Scientist: The target is a peptide ABC transporter substrate-binding protein from Cyanobacteriota, with this sequence: MAQEFVSVSTDAPLPSVASQMQPPAPPNRECLKHILIGSPQVVRSTIHNLHVRGYAEVTAWSPLQPTTNPGEVMSVLLRYVVRE

The starting design is a 69-residue minibinder: SNYSRDPKILKKRIYALGERVIANPKVSEANKRLARFIIREAKEMEDSPFDVGFFIQYVSWLEKVLAAA

Where do they meet?

Colleague: The target offers helical residues, including Pro40, Arg44, Ile47, His48, Val58 and Thr59, a loop from Trp61 to Pro66, and Val73 on a strand. The binder faces them with its second and third helices and the connecting loop. All structures and binding outcomes here come from a predictive model and are not measurements.

Scientist: What happens when binder Phe54 goes to Arg?

Colleague: Predicted binding is weaker, so the start remains the reference, our best design so far. Phe54, on the third helix, rests against target Arg44, Ile47 and Val58, while the variant has no reliable pose. A positive charge probably suits neither the hydrocarbon side chains nor the neighbouring arginine.

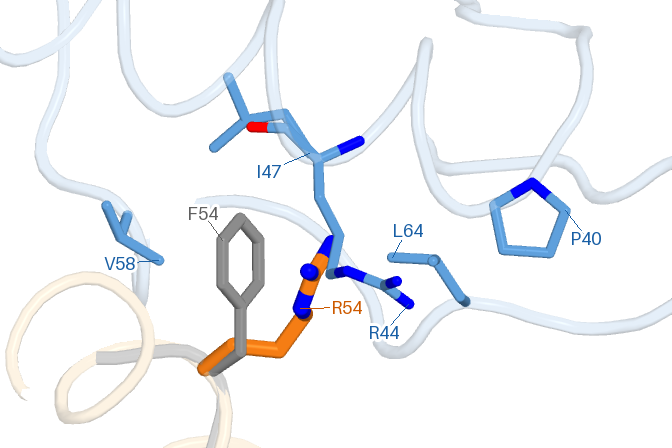
Phe54 to Arg, overlaid on the reference pose, with the old side chain gray, the new orange, and target residues including Arg44, Ile47 and Val58 blue. Each close-up shows one of several predicted models, with close polar atoms joined by dashes; the text follows the consensus of the predictions, so the two can differ.

Scientist: And Phe54 to Pro?

Colleague: It is inferior by the score, and its placement is uncertain. Proline cannot reach as far as the phenyl ring, and it lacks the backbone NH used in helical hydrogen bonds, so both packing and helix may suffer.

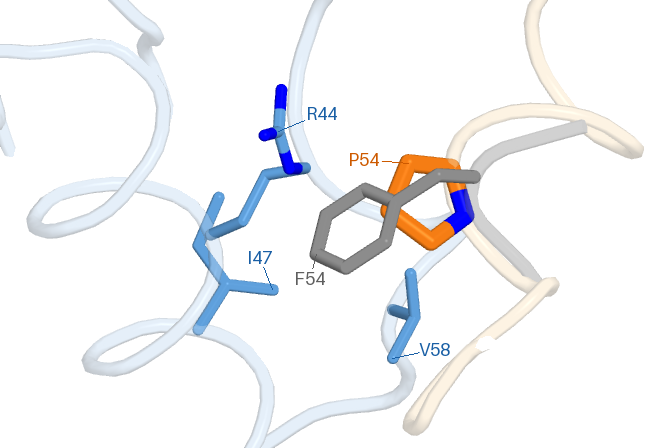
Phe54 to Pro, overlaid on the reference pose near target Arg44, Ile47 and Val58.

Scientist: How does Gln57 to Pro fare on the same helix?

Colleague: Predicted binding weakens. Gln57 hydrogen-bonds to the backbone of target Trp61 and leans on target Pro63. The variant cannot be placed confidently, but proline has no side-chain donor for that bond and could distort the helix.

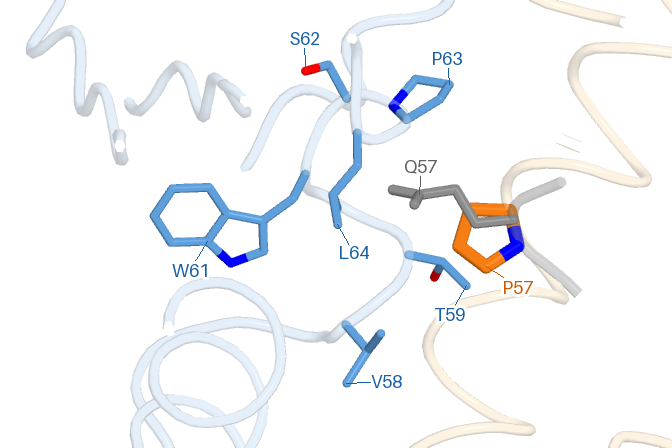
Gln57 to Pro, overlaid on the reference pose near target Trp61 and Pro63.

Scientist: The next step combines Phe37 to Leu with Met45 to Trp.

Colleague: The pair is inferior by the score, with no dependable pose. Phe37, on the second helix, covers target Pro66 and Val73, and Met45, in the loop, lies against target Arg44. Leucine may underfill one spot or tryptophan crowd the other; this step cannot separate them.

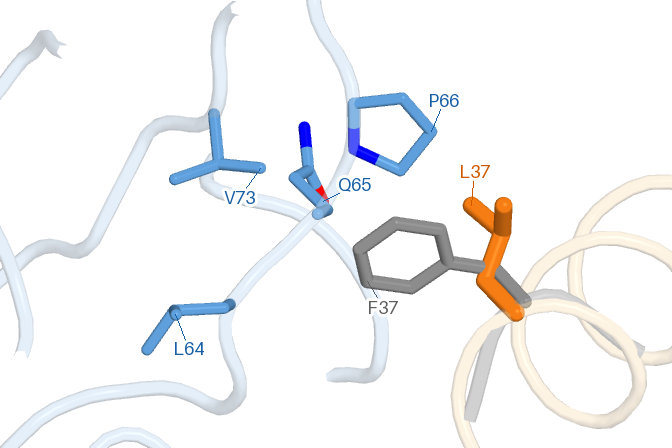
Phe37 to Leu, overlaid on the reference pose near target Pro66 and Val73.

Scientist: What about Gln57 to Tyr?

Colleague: Predicted binding is weaker, and the arrangement is unresolved. Tyrosine can donate a hydrogen bond, but its hydroxyl sits beyond a rigid ring, probably misplaced for the target Trp61 backbone that glutamine reaches.

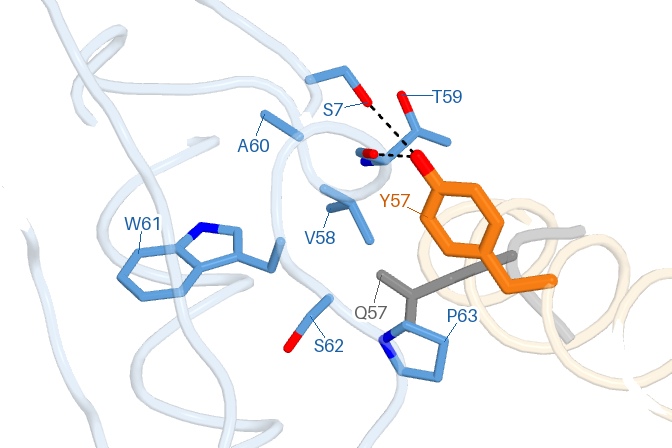
Gln57 to Tyr, with target Thr59, Trp61 and Pro63.

Scientist: And Met45 to Glu?

Colleague: By the score, it is inferior. One might expect a salt bridge with target Arg44, but no trustworthy pose emerges. Methionine's flexible, nonpolar packing against that arginine may be worth more than an opposite charge.

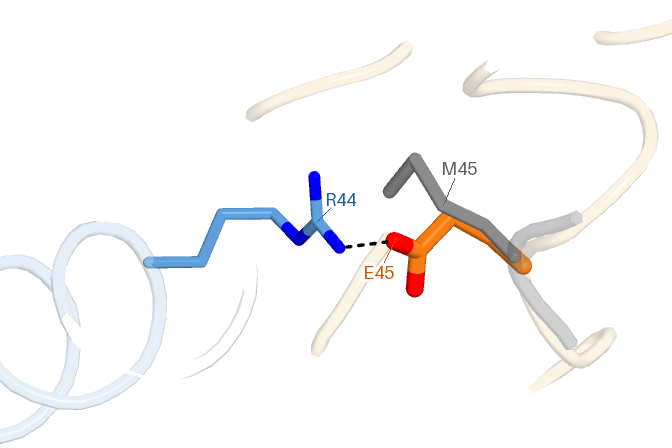
Met45 to Glu, with target Arg44.

Scientist: What does Glu41 to Gln do on the second helix?

Colleague: Predicted binding is about the same, so Glu41 stays. The pose shifts, contact with target Pro40 persists, and the salt bridge to target Arg44 becomes a hydrogen bond. A neutral partner apparently serves about as well at this side-chain length.

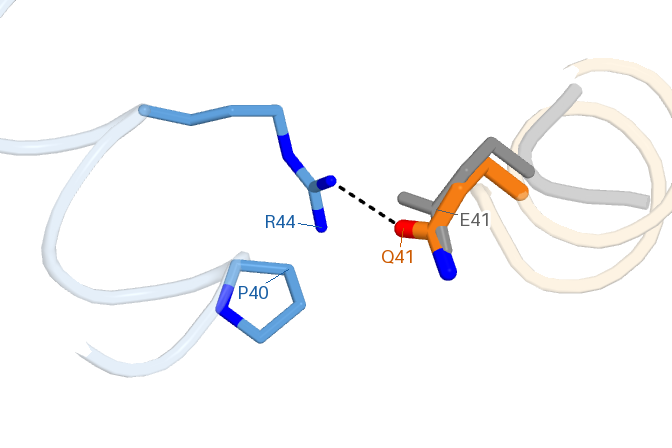
Glu41 to Gln, with target Pro40 and Arg44.

Scientist: How about Met45 to Tyr?

Colleague: That gives weaker predicted binding and no settled pose. A stiff ring may follow the side chain of target Arg44 less well than methionine does, which would also fit the earlier variant containing tryptophan.

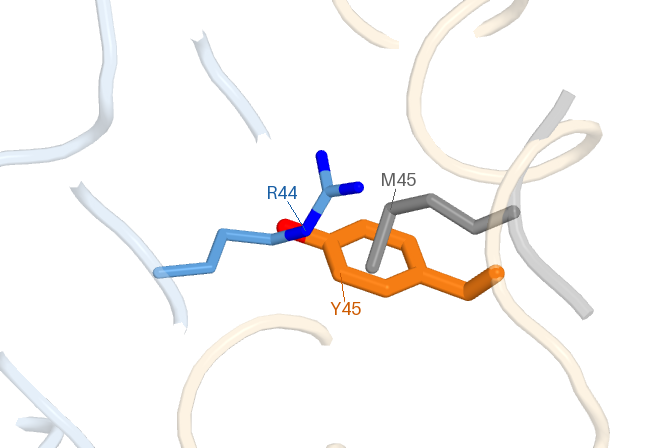
Met45 to Tyr, with target Arg44.

Scientist: And Phe54 to Ile?

Colleague: It is inferior by the score and cannot be positioned reliably. Hydrophobicity alone seems insufficient: the shorter, branched isoleucine probably cannot span target Arg44, Ile47 and Val58 as the flat ring does.

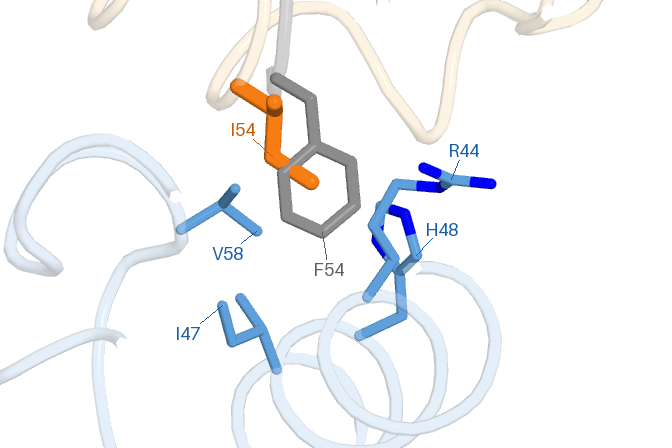
Phe54 to Ile, with target Arg44, Ile47 and Val58.

Scientist: What comes of Gln57 to Thr together with Tyr58 to Arg?

Colleague: Predicted binding is weaker, with the pose in doubt. Threonine may be too short for glutamine's bond to the target Trp61 backbone. Arginine puts a charge where Tyr58, also on the third helix, grazes target Pro63 and Leu64. Either substitution could be responsible.

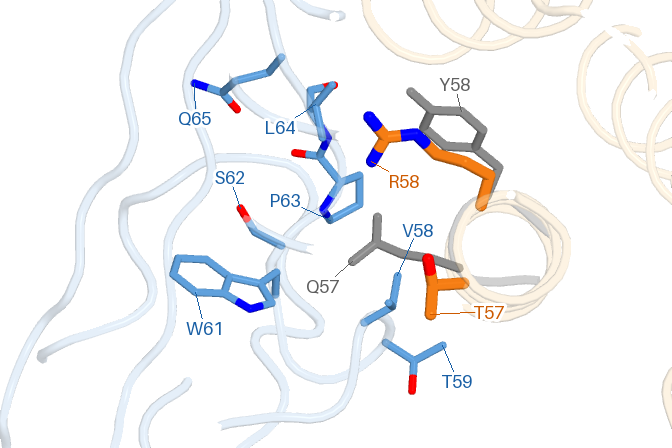
Gln57 to Thr and Tyr58 to Arg, overlaid on the reference pose near target Trp61, Pro63 and Leu64.

Scientist: What about the binder's own Trp61 to Tyr?

Colleague: It is level by the score and is not kept. This third-helix tryptophan only brushes target Asp11, and tyrosine only brushes target Pro63, so there seems little to gain or lose.

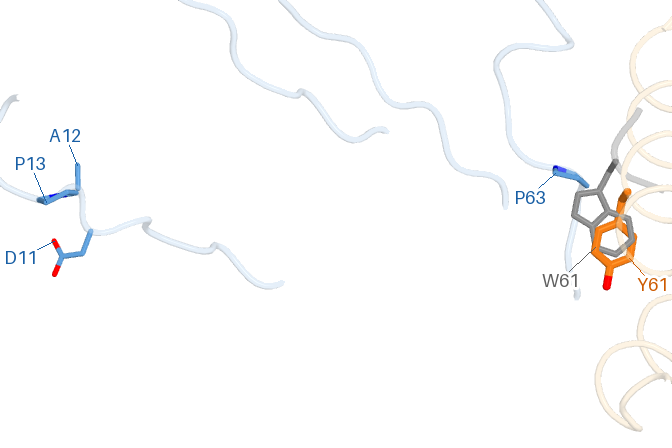
Binder Trp61 to Tyr, with target Asp11 and Pro63.

Scientist: And Leu34 to Gln, on the second helix?

Colleague: Predicted binding is stronger, and this becomes the reference. Leucine hardly reaches target Gln65 and Pro66, whereas glutamine packs against Gln65 and hydrogen-bonds to the backbone of target Leu64. Loops often leave backbone groups available, and the amide appears to exploit one.

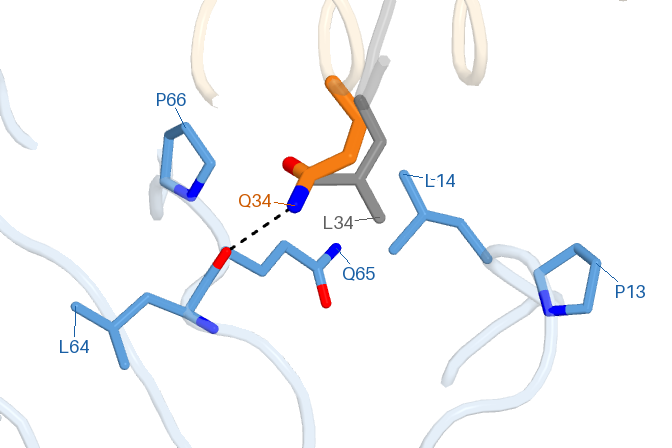
Leu34 to Gln, with target Leu64, Gln65 and Pro66.

Scientist: With Gln34 in place, what does Phe54 to Val do?

Colleague: It is far inferior by the score, and no convincing pose is found. Valine is smaller still than isoleucine and presumably leaves much of the patch at target Arg44, Ile47 and Val58 uncovered.

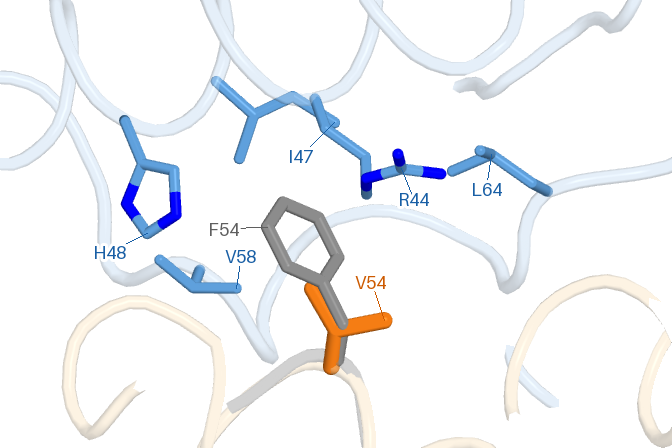
Phe54 to Val, overlaid on the reference pose near target Arg44, Ile47 and Val58.

Scientist: How does Glu41 to Asp fare?

Colleague: Predicted binding is much stronger, so Asp41 joins Gln34 in the reference. Aspartate keeps the salt bridge to target Arg44 but gives up packing on target Pro40, and the pose shifts. Being one methylene shorter, it may let the binder settle more favorably. In this pose, for example, binder Gln57 also bonds to the backbone of target Thr59.

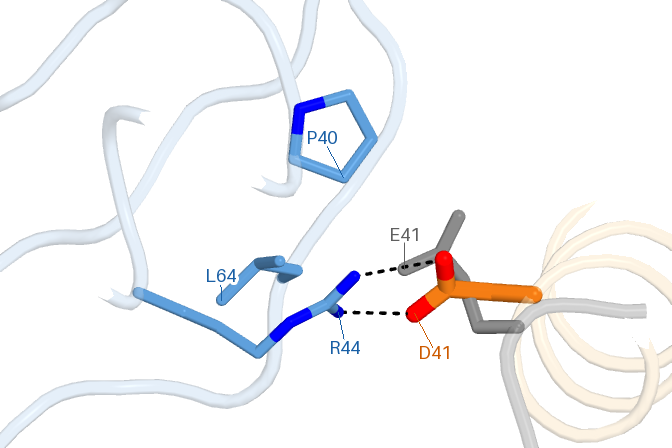
Glu41 to Asp, with target Pro40 and Arg44.

Scientist: The next step pairs Gln34 to Thr with Phe54 to Gln.

Colleague: That variant is far inferior by the score and lacks a credible pose. Threonine may fall short of the target Leu64 backbone, while a polar amide replaces the ring that now contacts target Arg44, Ile47, His48 and Val58. Earlier steps make position 54 a suspect, but the blame cannot be divided.

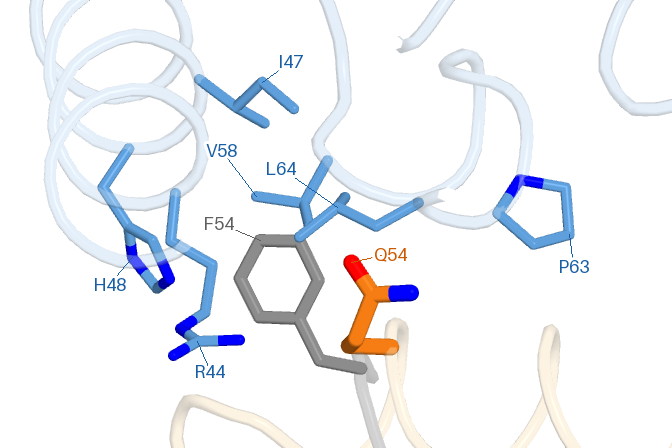
Phe54 to Gln, with target Arg44, Ile47, His48 and Val58.

Scientist: And Tyr58 to Leu?

Colleague: Predicted binding is much weaker. In this reference Tyr58 sits against target Pro63, which leucine scarcely touches. The pose moves, and binder Gln57 loses both its packing and its backbone hydrogen bond with target Thr59. Aromatic rings pack well on proline, and this one may also hold its neighbour in position.

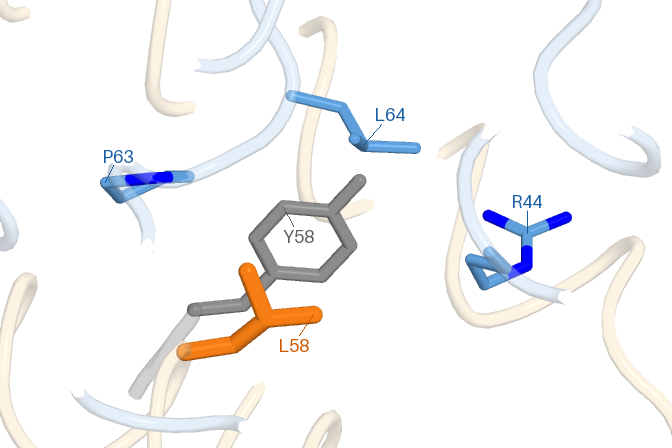
Tyr58 to Leu, with target Pro63 and Leu64.

Scientist: What about Phe50 to Leu, in the loop, with Gln57 to Asn?

Colleague: The pair is superior by the score, and both enter the reference. Asn57 bonds to the target backbone at Val58 and Trp61, where glutamine used Thr59 and Trp61, and it still packs on Thr59. Phe50's backbone hydrogen bond to target His48 gives way to a glancing contact, and binder Asp51 and Phe54 lose their contacts with His48 too. The shorter amide may fit well enough to outweigh those losses, but neither substitution is tested alone.

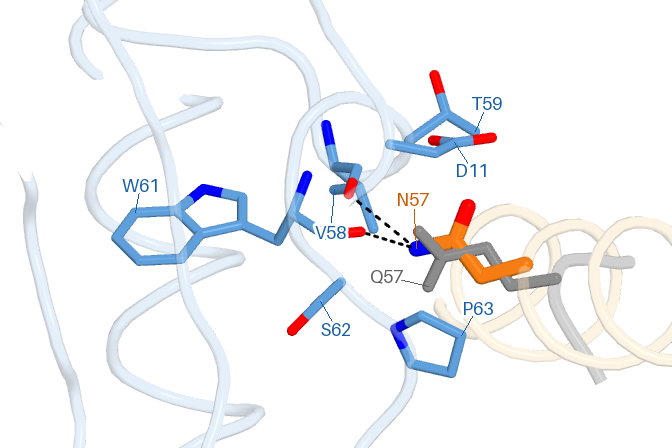
Gln57 to Asn, with target Val58, Thr59 and Trp61.

Scientist: And Lys12 to Ala with binder Trp61 to Tyr?

Colleague: Predicted binding is essentially unchanged, so neither is carried forward. Position 12, on the first helix, makes no consistent target contact in either form. Both rings at position 61 rest on target Pro63, and an added contact between binder Tyr58 and target Leu64 brings no evident benefit.

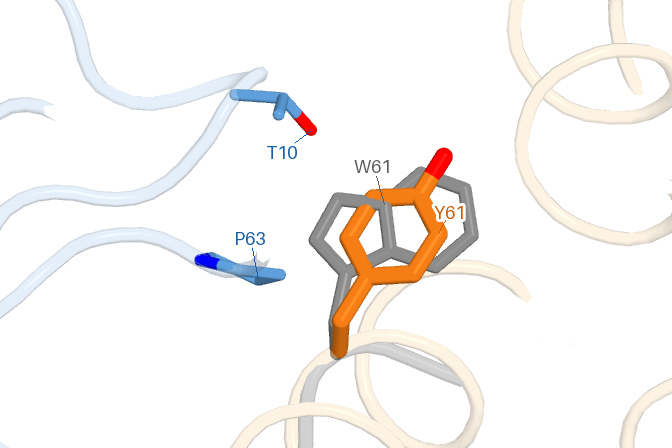
Binder Trp61 to Tyr, with target Thr10 and Pro63.

Scientist: What does Phe54 to Val do in this reference?

Colleague: By the score, it is far inferior. Valine keeps contact with target Arg44 but loses Ile47 and Val58, and new packing of binder Tyr58 on target Leu64 does not compensate. This supports the idea that the ring's reach matters.

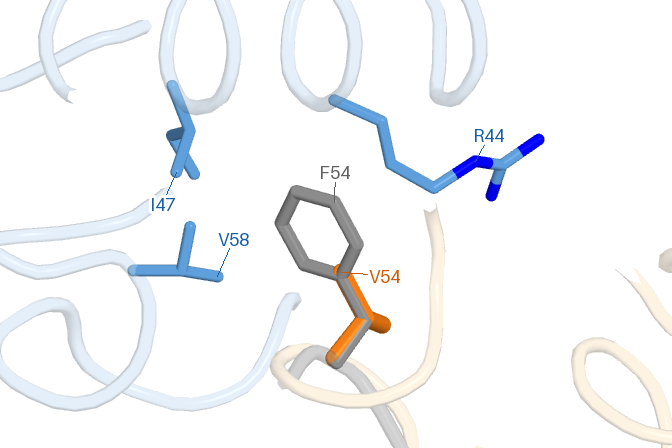
Phe54 to Val, with target Arg44, Ile47 and Val58.

Scientist: Which design is best overall?

Colleague: The one carrying Leu34 to Gln, Glu41 to Asp, Phe50 to Leu and Gln57 to Asn. Its predicted binding is much stronger than the start's, and its interface is modelled confidently. Its sequence is: SNYSRDPKILKKRIYALGERVIANPKVSEANKRQARFIIRDAKEMEDSPLDVGFFINYVSWLEKVLAAA

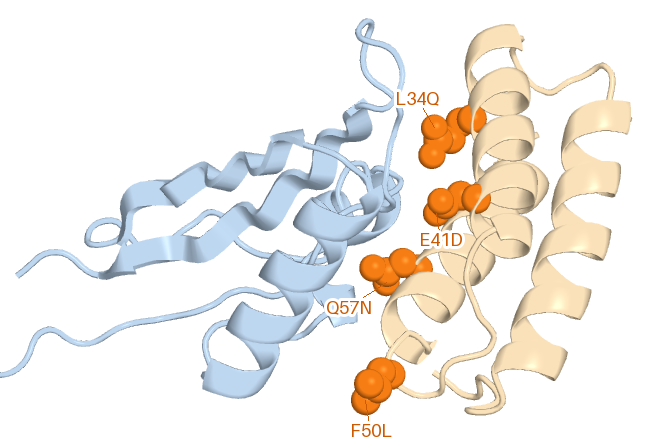
The final complex, with the target pale blue, the binder pale orange and side chains that differ from the start as orange spheres.

Scientist: So what does this target want from a binder?

Colleague: The predictions favor phenylalanine at binder position 54, spanning target Arg44, Ile47 and Val58, with a short acid at 41 and a flexible methionine at 45 also engaging Arg44. They favor amides that reach the target backbone: glutamine at 34 for Leu64, and asparagine at 57, seen only alongside binder Leu50, for Val58 and Trp61. Aromatic rings cover the target's loop prolines, with binder Tyr58 on Pro63 and Phe37 on Pro66, although Phe37 is never varied alone. Binder Ile56 adds packing on target Thr59, and position 61 accepts tryptophan or tyrosine.

They disfavor smaller, polar or charged replacements at 54, proline or tyrosine at 57, leucine at 58, and glutamate or tyrosine at 45. Matching the target's chemistry appears to help most when the side chain's length and shape also fit.